# Substitutions in a minibinder directed at the toxin RelE

The surface covered by the binder on its target, the bacterial addiction module toxin RelE, comprised a strand, neighbouring helices and their connecting loops. It combined aliphatic side chains and a tryptophan with arginines and glutamates. The binder was a helical miniprotein of 71 residues. All structures and binding effects described here were predicted by computation, and none was measured in a laboratory.

Target sequence: MAGDPTAWTVEWHTTASGQRPLRTFLEGLAGRNREEAIALIELVGRWGNQLRPPRSKPLGGRLFESRGHDVRIFYTFRPGRRIVLLDGLVKKRDQIPHDVLALVRRYQSEAEATSAR

Starting binder sequence: SVLEAAYRRFRRTVAEEDGVDPEAVSSAFVLFRLIFLDALRDADGDEEGIRRALDRTYREARGWLRRIAAQ

Backbone model:
Amino acid sequence: MAGDPTAWTVEWHTTASGQRPLRTFLEGLAGRNREEAIALIELVGRWGNQLRPPRSKPLGGRLFESRGHDVRIFYTFRPGRRIVLLDGLVKKRDQIPHDVLALVRRYQSEAEATSAR
Amino acid sequence: SVLEAAYRRFRRTVAEEDGVDPEAVSSAFVLFRLIFLDALRDADGDEEGIRRALDRTYREARGWLRRIAAQ
Repeated sequence: MAGDPTAWTVEWHTTASGQRPLRTFLEGLAGRNREEAIALIELVGRWGNQLRPPRSKPLGGRLFESRGHDVRIFYTFRPGRRIVLLDGLVKKRDQIPHDVLALVRRYQSEAEATSAR
Repeated sequence: SVLEAAYRRFRRTVAEEDGVDPEAVSSAFVLFRLIFLDALRDADGDEEGIRRALDRTYREARGWLRRIAAQ
């Protein structure tokens, strides 16, 4: 498969308190939203940094948004061809709420600390 | 390889026994792996712990996919 010869390692972020925001998000989904979220995760893992707009949108500072019809999954890259899934959102509008983006950037900072769990 | 073999068995089982769309199952390896790594983190590192982590992964991933099939 053209986008998968160099295995990307996909992880989901675990906070200092042991929470896994992306996993919690997926557990709360049903129906088409759950199917879409699973497909987006697969697409991100398969294509990595080759995933292009409109399916991926750079948000600046190595933060990316994988885009389905209603589902958004936020992720960042780490050394060693690693992708860390930070959180997800079911959107009602195109614009991401500012408080959601701020939280996701906090998760990104936690993931970028090499000694973090 | 152990994970890949486990995933192949999982795919076959959910397609045959649960009626899950084979295409939906074929697109779920990353999710299966994510669940497994979580289960490993909580398990003992010996052979028995790995087997239990795979069993948990199988059960959890199956539950996730069966909700899609019910749609």

In the starting model, helix 2 of the binder laid Val30, Leu31 and Leu34 across target Val10, Trp12, Ile38 and Ile41, while its Asp38 paired with target Arg20 and Arg23. From helix 3, Glu60 also paired with Arg23, Trp64 rested on target Leu26 and Glu27, and Ile68 on target Arg34 and Glu35. In each round, a script made substitutions in the best design so far, termed the parent.

## Round 1: Ser27His and Asp38Gln

The variant carrying Ser27His and Asp38Gln ranked worse than the starting design and was discarded. Gln38 still hydrogen-bonded to target Trp12 but, being neutral, gave up the salt bridges to Arg20 and Arg23. Where Ser27 had rested on target Glu42, His27 hydrogen-bonded to it and touched Ile38 and Ala39. The binder shifted, losing the backbone hydrogen bonds from its Phe29 and Val30 to Glu42. Either substitution could have been responsible.

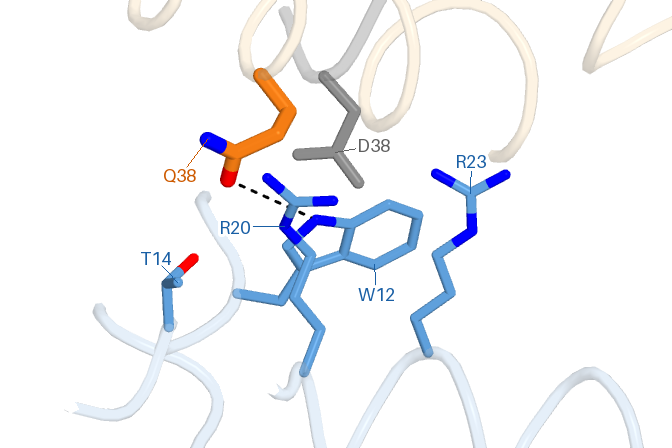
Asp38Gln with target Trp12, Thr14, Arg20 and Arg23; close-ups show the old side chain in gray, the new one in orange and target residues in blue. The close-ups each come from a single predicted structure, whose polar contacts are dashed; the text goes by what most predictions agree on, which may be fewer bonds.

## Round 2: Ala24Phe

Ala24Phe improved the modelled interface and was carried forward. Alanine had made no stable contact, whereas the phenyl ring reached target Glu35 and Ile38, probably burying more nonpolar surface. Elsewhere, binder Phe29 settled against target Pro5 and Thr6, and binder Arg33 lost its hydrogen bond to the backbone of target Val10.

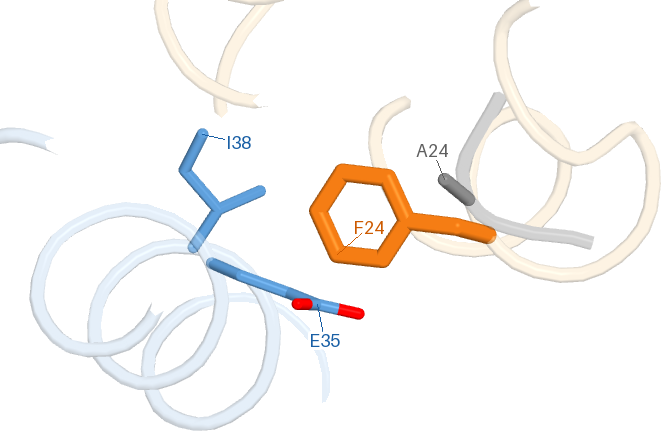
Ala24Phe beside target Glu35 and Ile38.

## Round 3: Glu48Asp and Ile68Ala

With Glu48Asp and Ile68Ala, computed binding went up, and both entered the parent. Neither acid at position 48 engaged the target steadily. Ala68 kept the isoleucine's contacts with target Arg34 and Glu35, and binder Trp64 now touched Arg34 too. The smaller residue may have let helix 3 sit more comfortably, although its effect was not isolated.

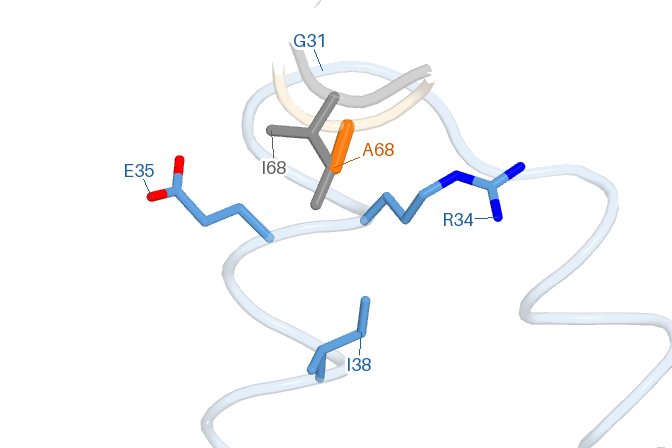
Ile68Ala with target Gly31, Arg34, Glu35 and Ile38.

## Round 4: Asp38Leu and Trp64Leu

Asp38Leu with Trp64Leu came out far behind in the prediction and was rejected. The variant could not be placed reliably on the target, so its contacts were unknown. Leucine could supply neither the hydrogen bond from Asp38 to target Trp12 nor the salt bridges to Arg20 and Arg23. At position 64, it offered less surface than tryptophan to target Leu26, Glu27 and Arg34.

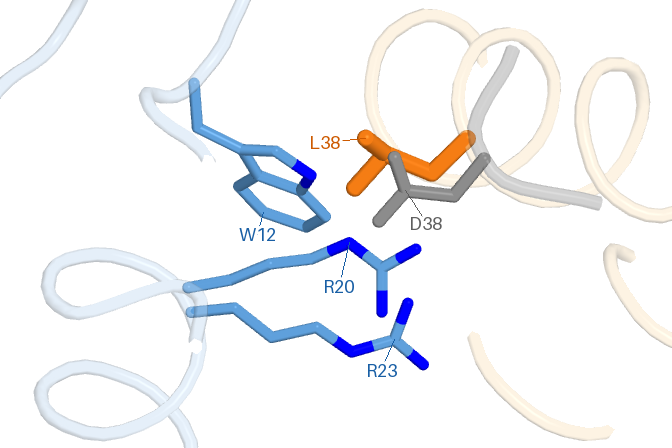
Asp38Leu, overlaid on the parent's pose, with target Trp12, Arg20 and Arg23.

## Round 5: Leu34Tyr and Glu60Arg

Leu34Tyr and Glu60Arg together greatly reduced predicted binding, and the parent was retained. No dependable binding arrangement emerged. Leu34 had lain against target Val10, Glu11 and Trp12, where tyrosine may have been too bulky. Glu60 had formed a salt bridge with target Arg23, which an arginine would be expected to repel.

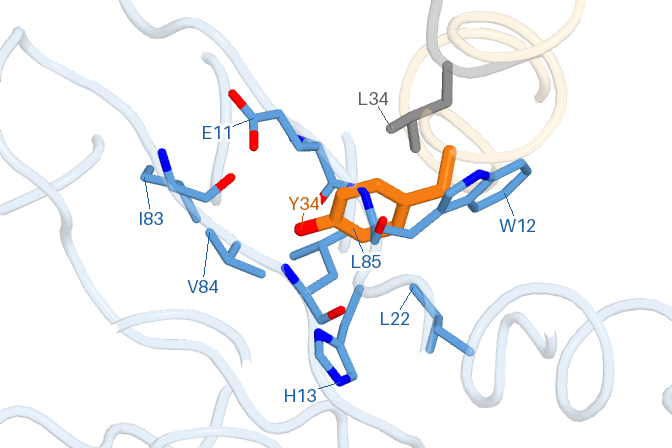
Leu34Tyr, overlaid on the parent's pose, among target residues including Glu11, Trp12, His13 and Leu85.

## Round 6: Trp64Glu

After Trp64Glu, the modelled interface deteriorated sharply, and the substitution was dropped. Glutamate traded the indole's packing against target Leu26, Glu27 and Arg34 for a salt bridge to Arg34. Binder Glu4 and Arg67 gained contacts with target Ala2 and Arg34, respectively, while binder Phe29 left target Pro5 and Thr6. The new ion pair apparently did not repay the lost packing or the cost of partly burying a charge.

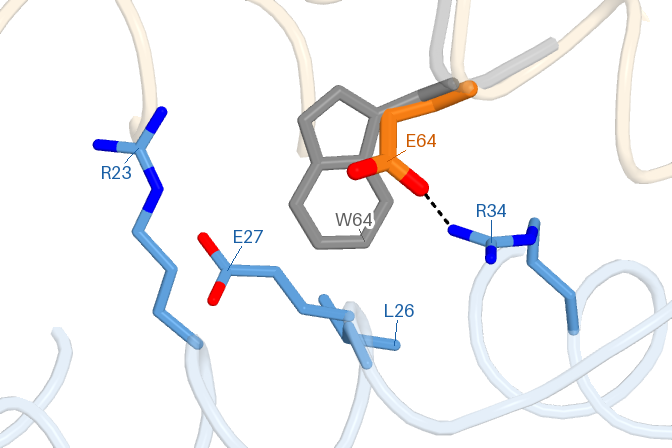
Trp64Glu with target Arg23, Leu26, Glu27 and Arg34.

## Round 7: Leu31His

Leu31His ranked far worse than the parent and was not kept. The leucine had rested on target Ile38, and with histidine the binder's placement became uncertain. Because this was the only substitution, it suggested that a polar ring was poorly tolerated against this hydrophobic patch.

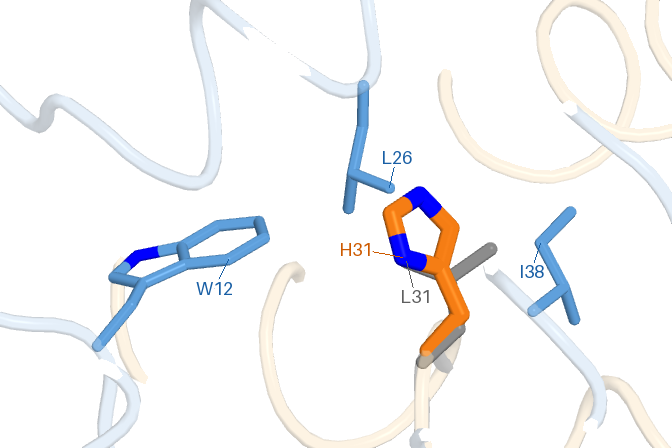
Leu31His, superimposed on the parent's pose, with target Trp12, Leu26 and Ile38.

## Round 8: Leu34Val

Leu34Val left predicted binding essentially unchanged, so the parent kept leucine. Valine touched the same target residues, Val10, Glu11 and Trp12. Binder Val30, Ile35 and Trp64 gained contacts with target Gly45, Trp12 and Arg23, respectively, while binder Asp38 lost its salt bridge to Arg23. A smaller aliphatic residue thus seemed acceptable, with gains and losses perhaps cancelling.

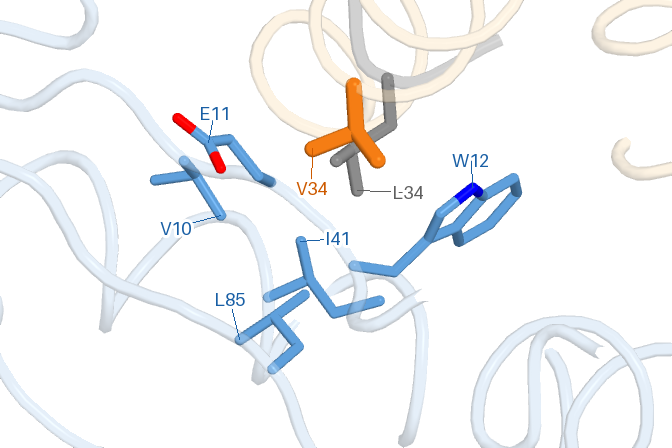
Leu34Val with target Val10, Glu11, Trp12, Ile41 and Leu85.

## Round 9: Leu34Lys

With Leu34Lys, computed binding went down steeply, and the variant was discarded. It had no well-defined position on the target. Although target Glu11 was a potential partner for lysine, the leucine had also covered Val10 and Trp12, and burying a charged amine against these residues was probably costly.

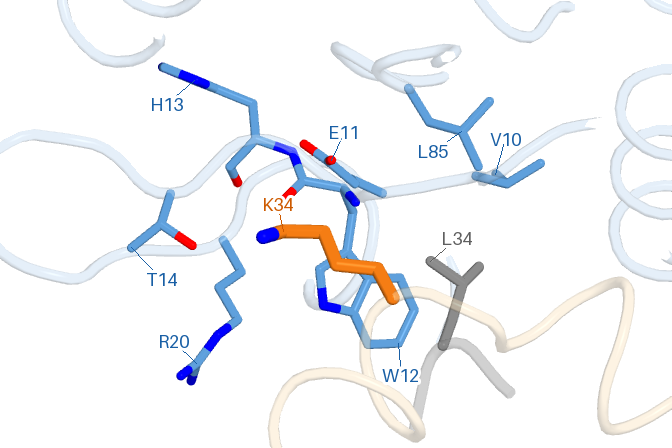
Leu34Lys, superimposed on the parent's pose, among target residues including Val10, Glu11, Trp12 and Arg20.

## Round 10: Glu4Arg and Leu31Glu

The combination of Glu4Arg and Leu31Glu ranked far worse and was set aside. No reliable complex was obtained. Binder Glu4 had only grazed target Thr6, whereas Leu31 had packed against target Ile38. A carboxylate at position 31 was the likelier cause, given the earlier histidine result, but Glu4Arg was not tested alone.

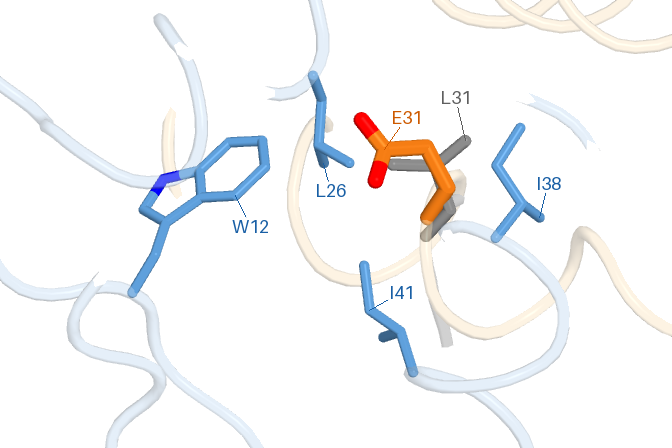
Leu31Glu, placed on the parent's pose, with target Trp12, Leu26, Ile38 and Ile41.

## Round 11: Leu37Gln and Trp64Ser

Leu37Gln with Trp64Ser came out ahead in the prediction and became the new parent. Leu37 had scarcely reached target Val10, but the glutamine amide hydrogen-bonded to its backbone. Ser64 gave up the tryptophan's packing and hydrogen-bonded to target Arg34 through both side chain and backbone. Binder Arg67 also gained hydrogen bonds to the backbone of target Glu27, Leu29 and Gly31.

Tryptophan was therefore dispensable in this setting. A small, neutral, polar residue may have allowed a closer approach than glutamate or leucine, although the benefit could not be divided between Ser64 and Gln37.

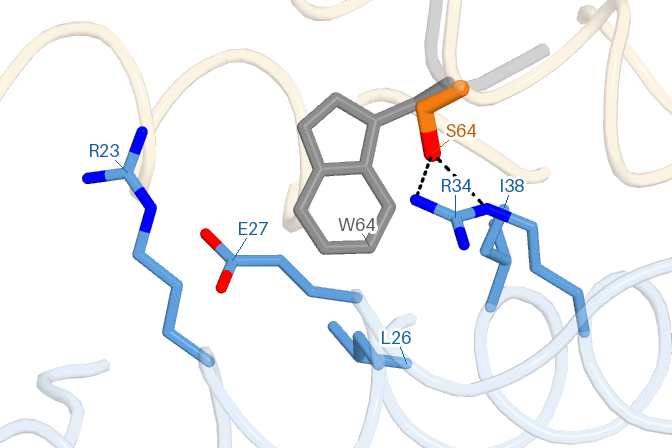
Trp64Ser with target Arg23, Leu26, Glu27, Arg34 and Ile38.

## Round 12: Ala28Ser, Phe29Arg and Val30Thr

Ala28Ser, Phe29Arg and Val30Thr jointly improved predicted binding, and all were carried forward. Threonine, similar in shape to valine, preserved the packing against target Val10, Ile41 and Glu42 and added a side-chain hydrogen bond to Glu42, a plausible source of the gain. Arg29 kept the backbone hydrogen bond to Glu42 but not the phenylalanine's contacts with target Pro5 and Thr6. Position 28 remained marginal, and binder Arg33 lost a hydrogen bond to the backbone of target Trp8.

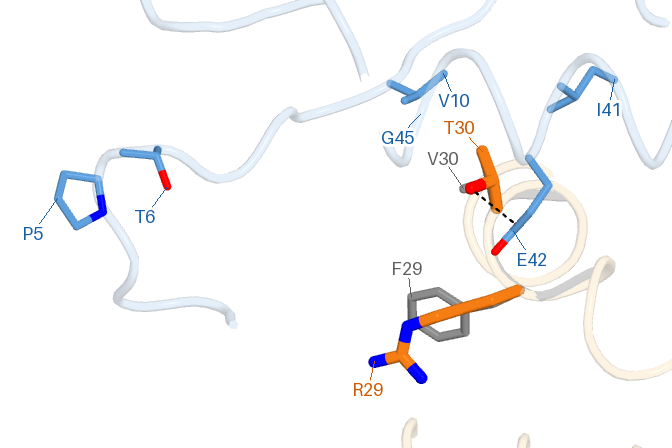
Val30Thr and Phe29Arg with target Pro5, Thr6, Val10, Ile41, Glu42 and Gly45.

## Round 13: Ser28Leu, Leu31Val and Leu34Met

On introducing Ser28Leu, Leu31Val and Leu34Met, the modelled interface deteriorated severely, and none was kept. Leu28 packed against target Ile38, Val31 kept Ile38 but exchanged target Trp12 for Ile41, and Met34 extended to target Leu85. Binder Ile35 also met Trp12. However, the hydrogen bonds from binder Arg29 to target Glu42 and from binder Gln37 to target Val10 disappeared, as did the packing of Asp38 against target Arg23. Reshaping the hydrophobic face may have displaced its polar neighbours.

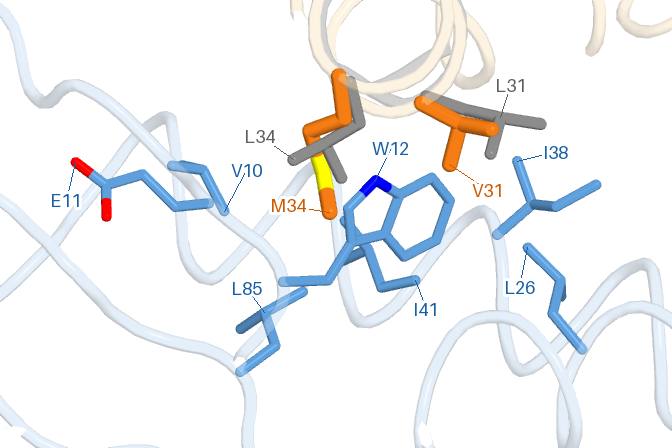
Leu34Met and Leu31Val among target residues including Val10, Trp12, Ile38, Ile41 and Leu85.

## Round 14: Ser28Pro and Asp38Ser

Ser28Pro with Asp38Ser fell far behind the parent in the prediction and was rejected. The binder's position could not be established. Ser28 had only brushed target Ile38 and Glu42, but proline could have altered the backbone there. Serine at position 38 lacked the charge to pair with target Arg20 and Arg23. As in rounds 1 and 4, a second substitution obscured the cost of losing Asp38.

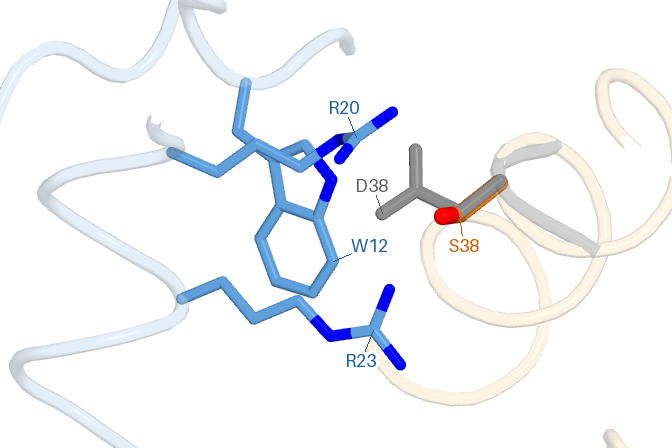
Asp38Ser, placed on the parent's pose, with target Trp12, Arg20 and Arg23.

## Round 15: Phe24Arg and Ala68Leu

Phe24Arg and Ala68Leu sent computed binding sharply down, leaving the parent in place. Arg24 made no lasting contact where phenylalanine had covered target Glu35 and Ile38, while Leu68 reached Ile38 in addition to Arg34 and Glu35. Helix 2 rearranged its contacts: binder Ser28 and Arg33 gained hydrogen bonds to target Glu42 and Val10, respectively, binder Arg29 and Gln37 lost theirs, and Ser27 no longer packed against Glu42. Both the missing ring and the added bulk may have contributed.

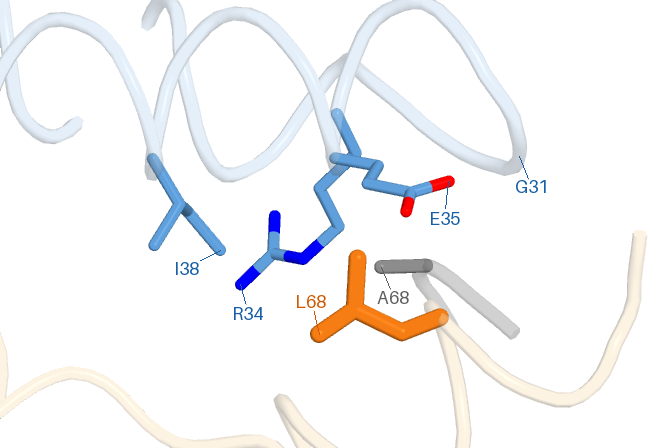
Ala68Leu with target Gly31, Arg34, Glu35 and Ile38.

## Round 16: Ser27Asp and Ser64Trp

Ser27Asp combined with the reversion Ser64Trp ranked far worse and was discarded. Asp27 touched target Ala39 instead of Glu42, possibly because the acids repelled each other. Trp64 lay against target Arg23, Leu26 and Glu27 but lacked the serine's hydrogen bond to Arg34. Binder Arg67 lost its backbone hydrogen bond with target Gly31, and binder Leu31 and Asp38 lost packing against target Trp12 and Arg23, respectively.

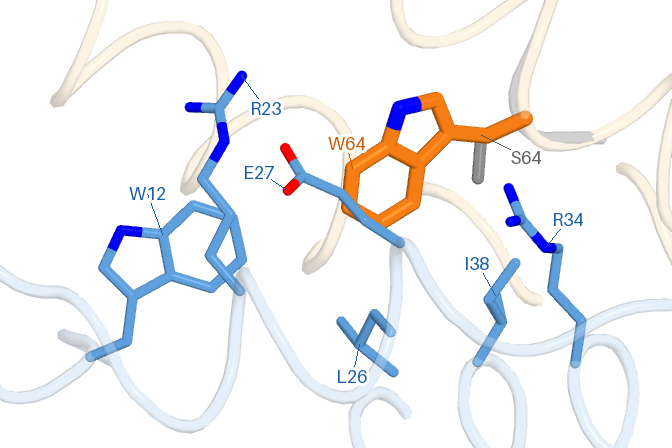
Ser64Trp among target residues including Arg23, Leu26, Glu27 and Arg34.

## Round 17: Arg29His and Ala70Thr

With Arg29His and Ala70Thr, the variant ranked about level with the parent, which was retained. His29 preserved the backbone hydrogen bond to target Glu42 and additionally touched Met1. Neither residue at position 70 made steady contact. Position 29 appeared to act chiefly through its main chain.

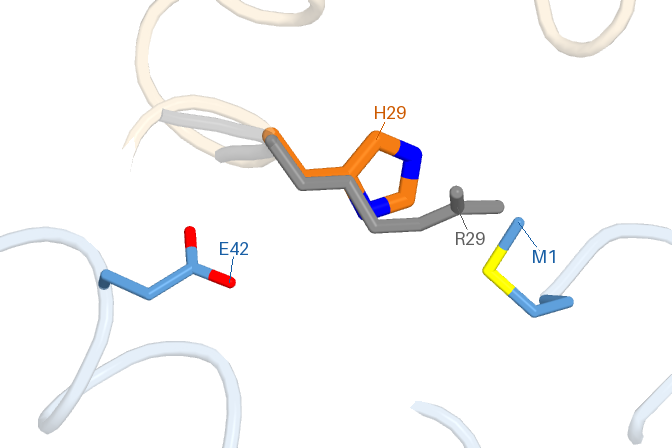
Arg29His with target Met1 and Glu42.

## The final design and the preferences of the target

The best design arose in round 12 and ranked far better than the start, with a confidently predicted interface. It carried Ala24Phe, Ala28Ser, Phe29Arg, Val30Thr, Leu37Gln, Glu48Asp, Trp64Ser and Ile68Ala.

Final binder sequence: SVLEAAYRRFRRTVAEEDGVDPEFVSSSRTLFRLIFQDALRDADGDEDGIRRALDRTYREARGSLRRAAAQ

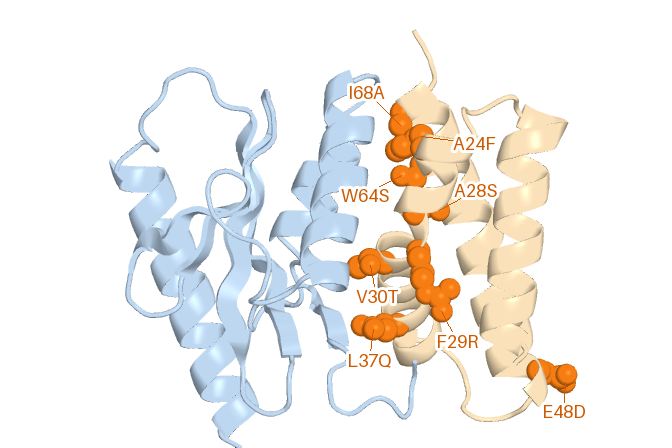
The final complex, with the target in pale blue, the binder in pale orange and side chains that differ from the start as orange spheres.

The predictions favored an aliphatic centre on binder helix 2, with Leu31 against target Trp12 and Ile38 and leucine or valine at position 34 against the target strand. Phe24 extended this face over target Glu35 and Ile38 and was the only gain traced to a single substitution. Around it, the preferred design matched the target's polar groups: binder Thr30 and the backbone of position 29 met Glu42, binder Gln37 met the Val10 backbone, and binder Asp38 and Glu60 supplied acids for the patch formed by Arg20 and Arg23. On helix 3, the better-ranked combinations placed small residues, Ser64 and Ala68, beside target Arg34.

The predictions most clearly disfavored histidine at binder position 31, lysine at 34 and glutamate at 64. Combined substitutions also argued, less directly, against removing the acids at 38 and 60, adding one at 27 or 31, or enlarging 34 or 68. Extra contacts did not ensure better predicted binding, particularly when existing hydrogen bonds were lost along the way.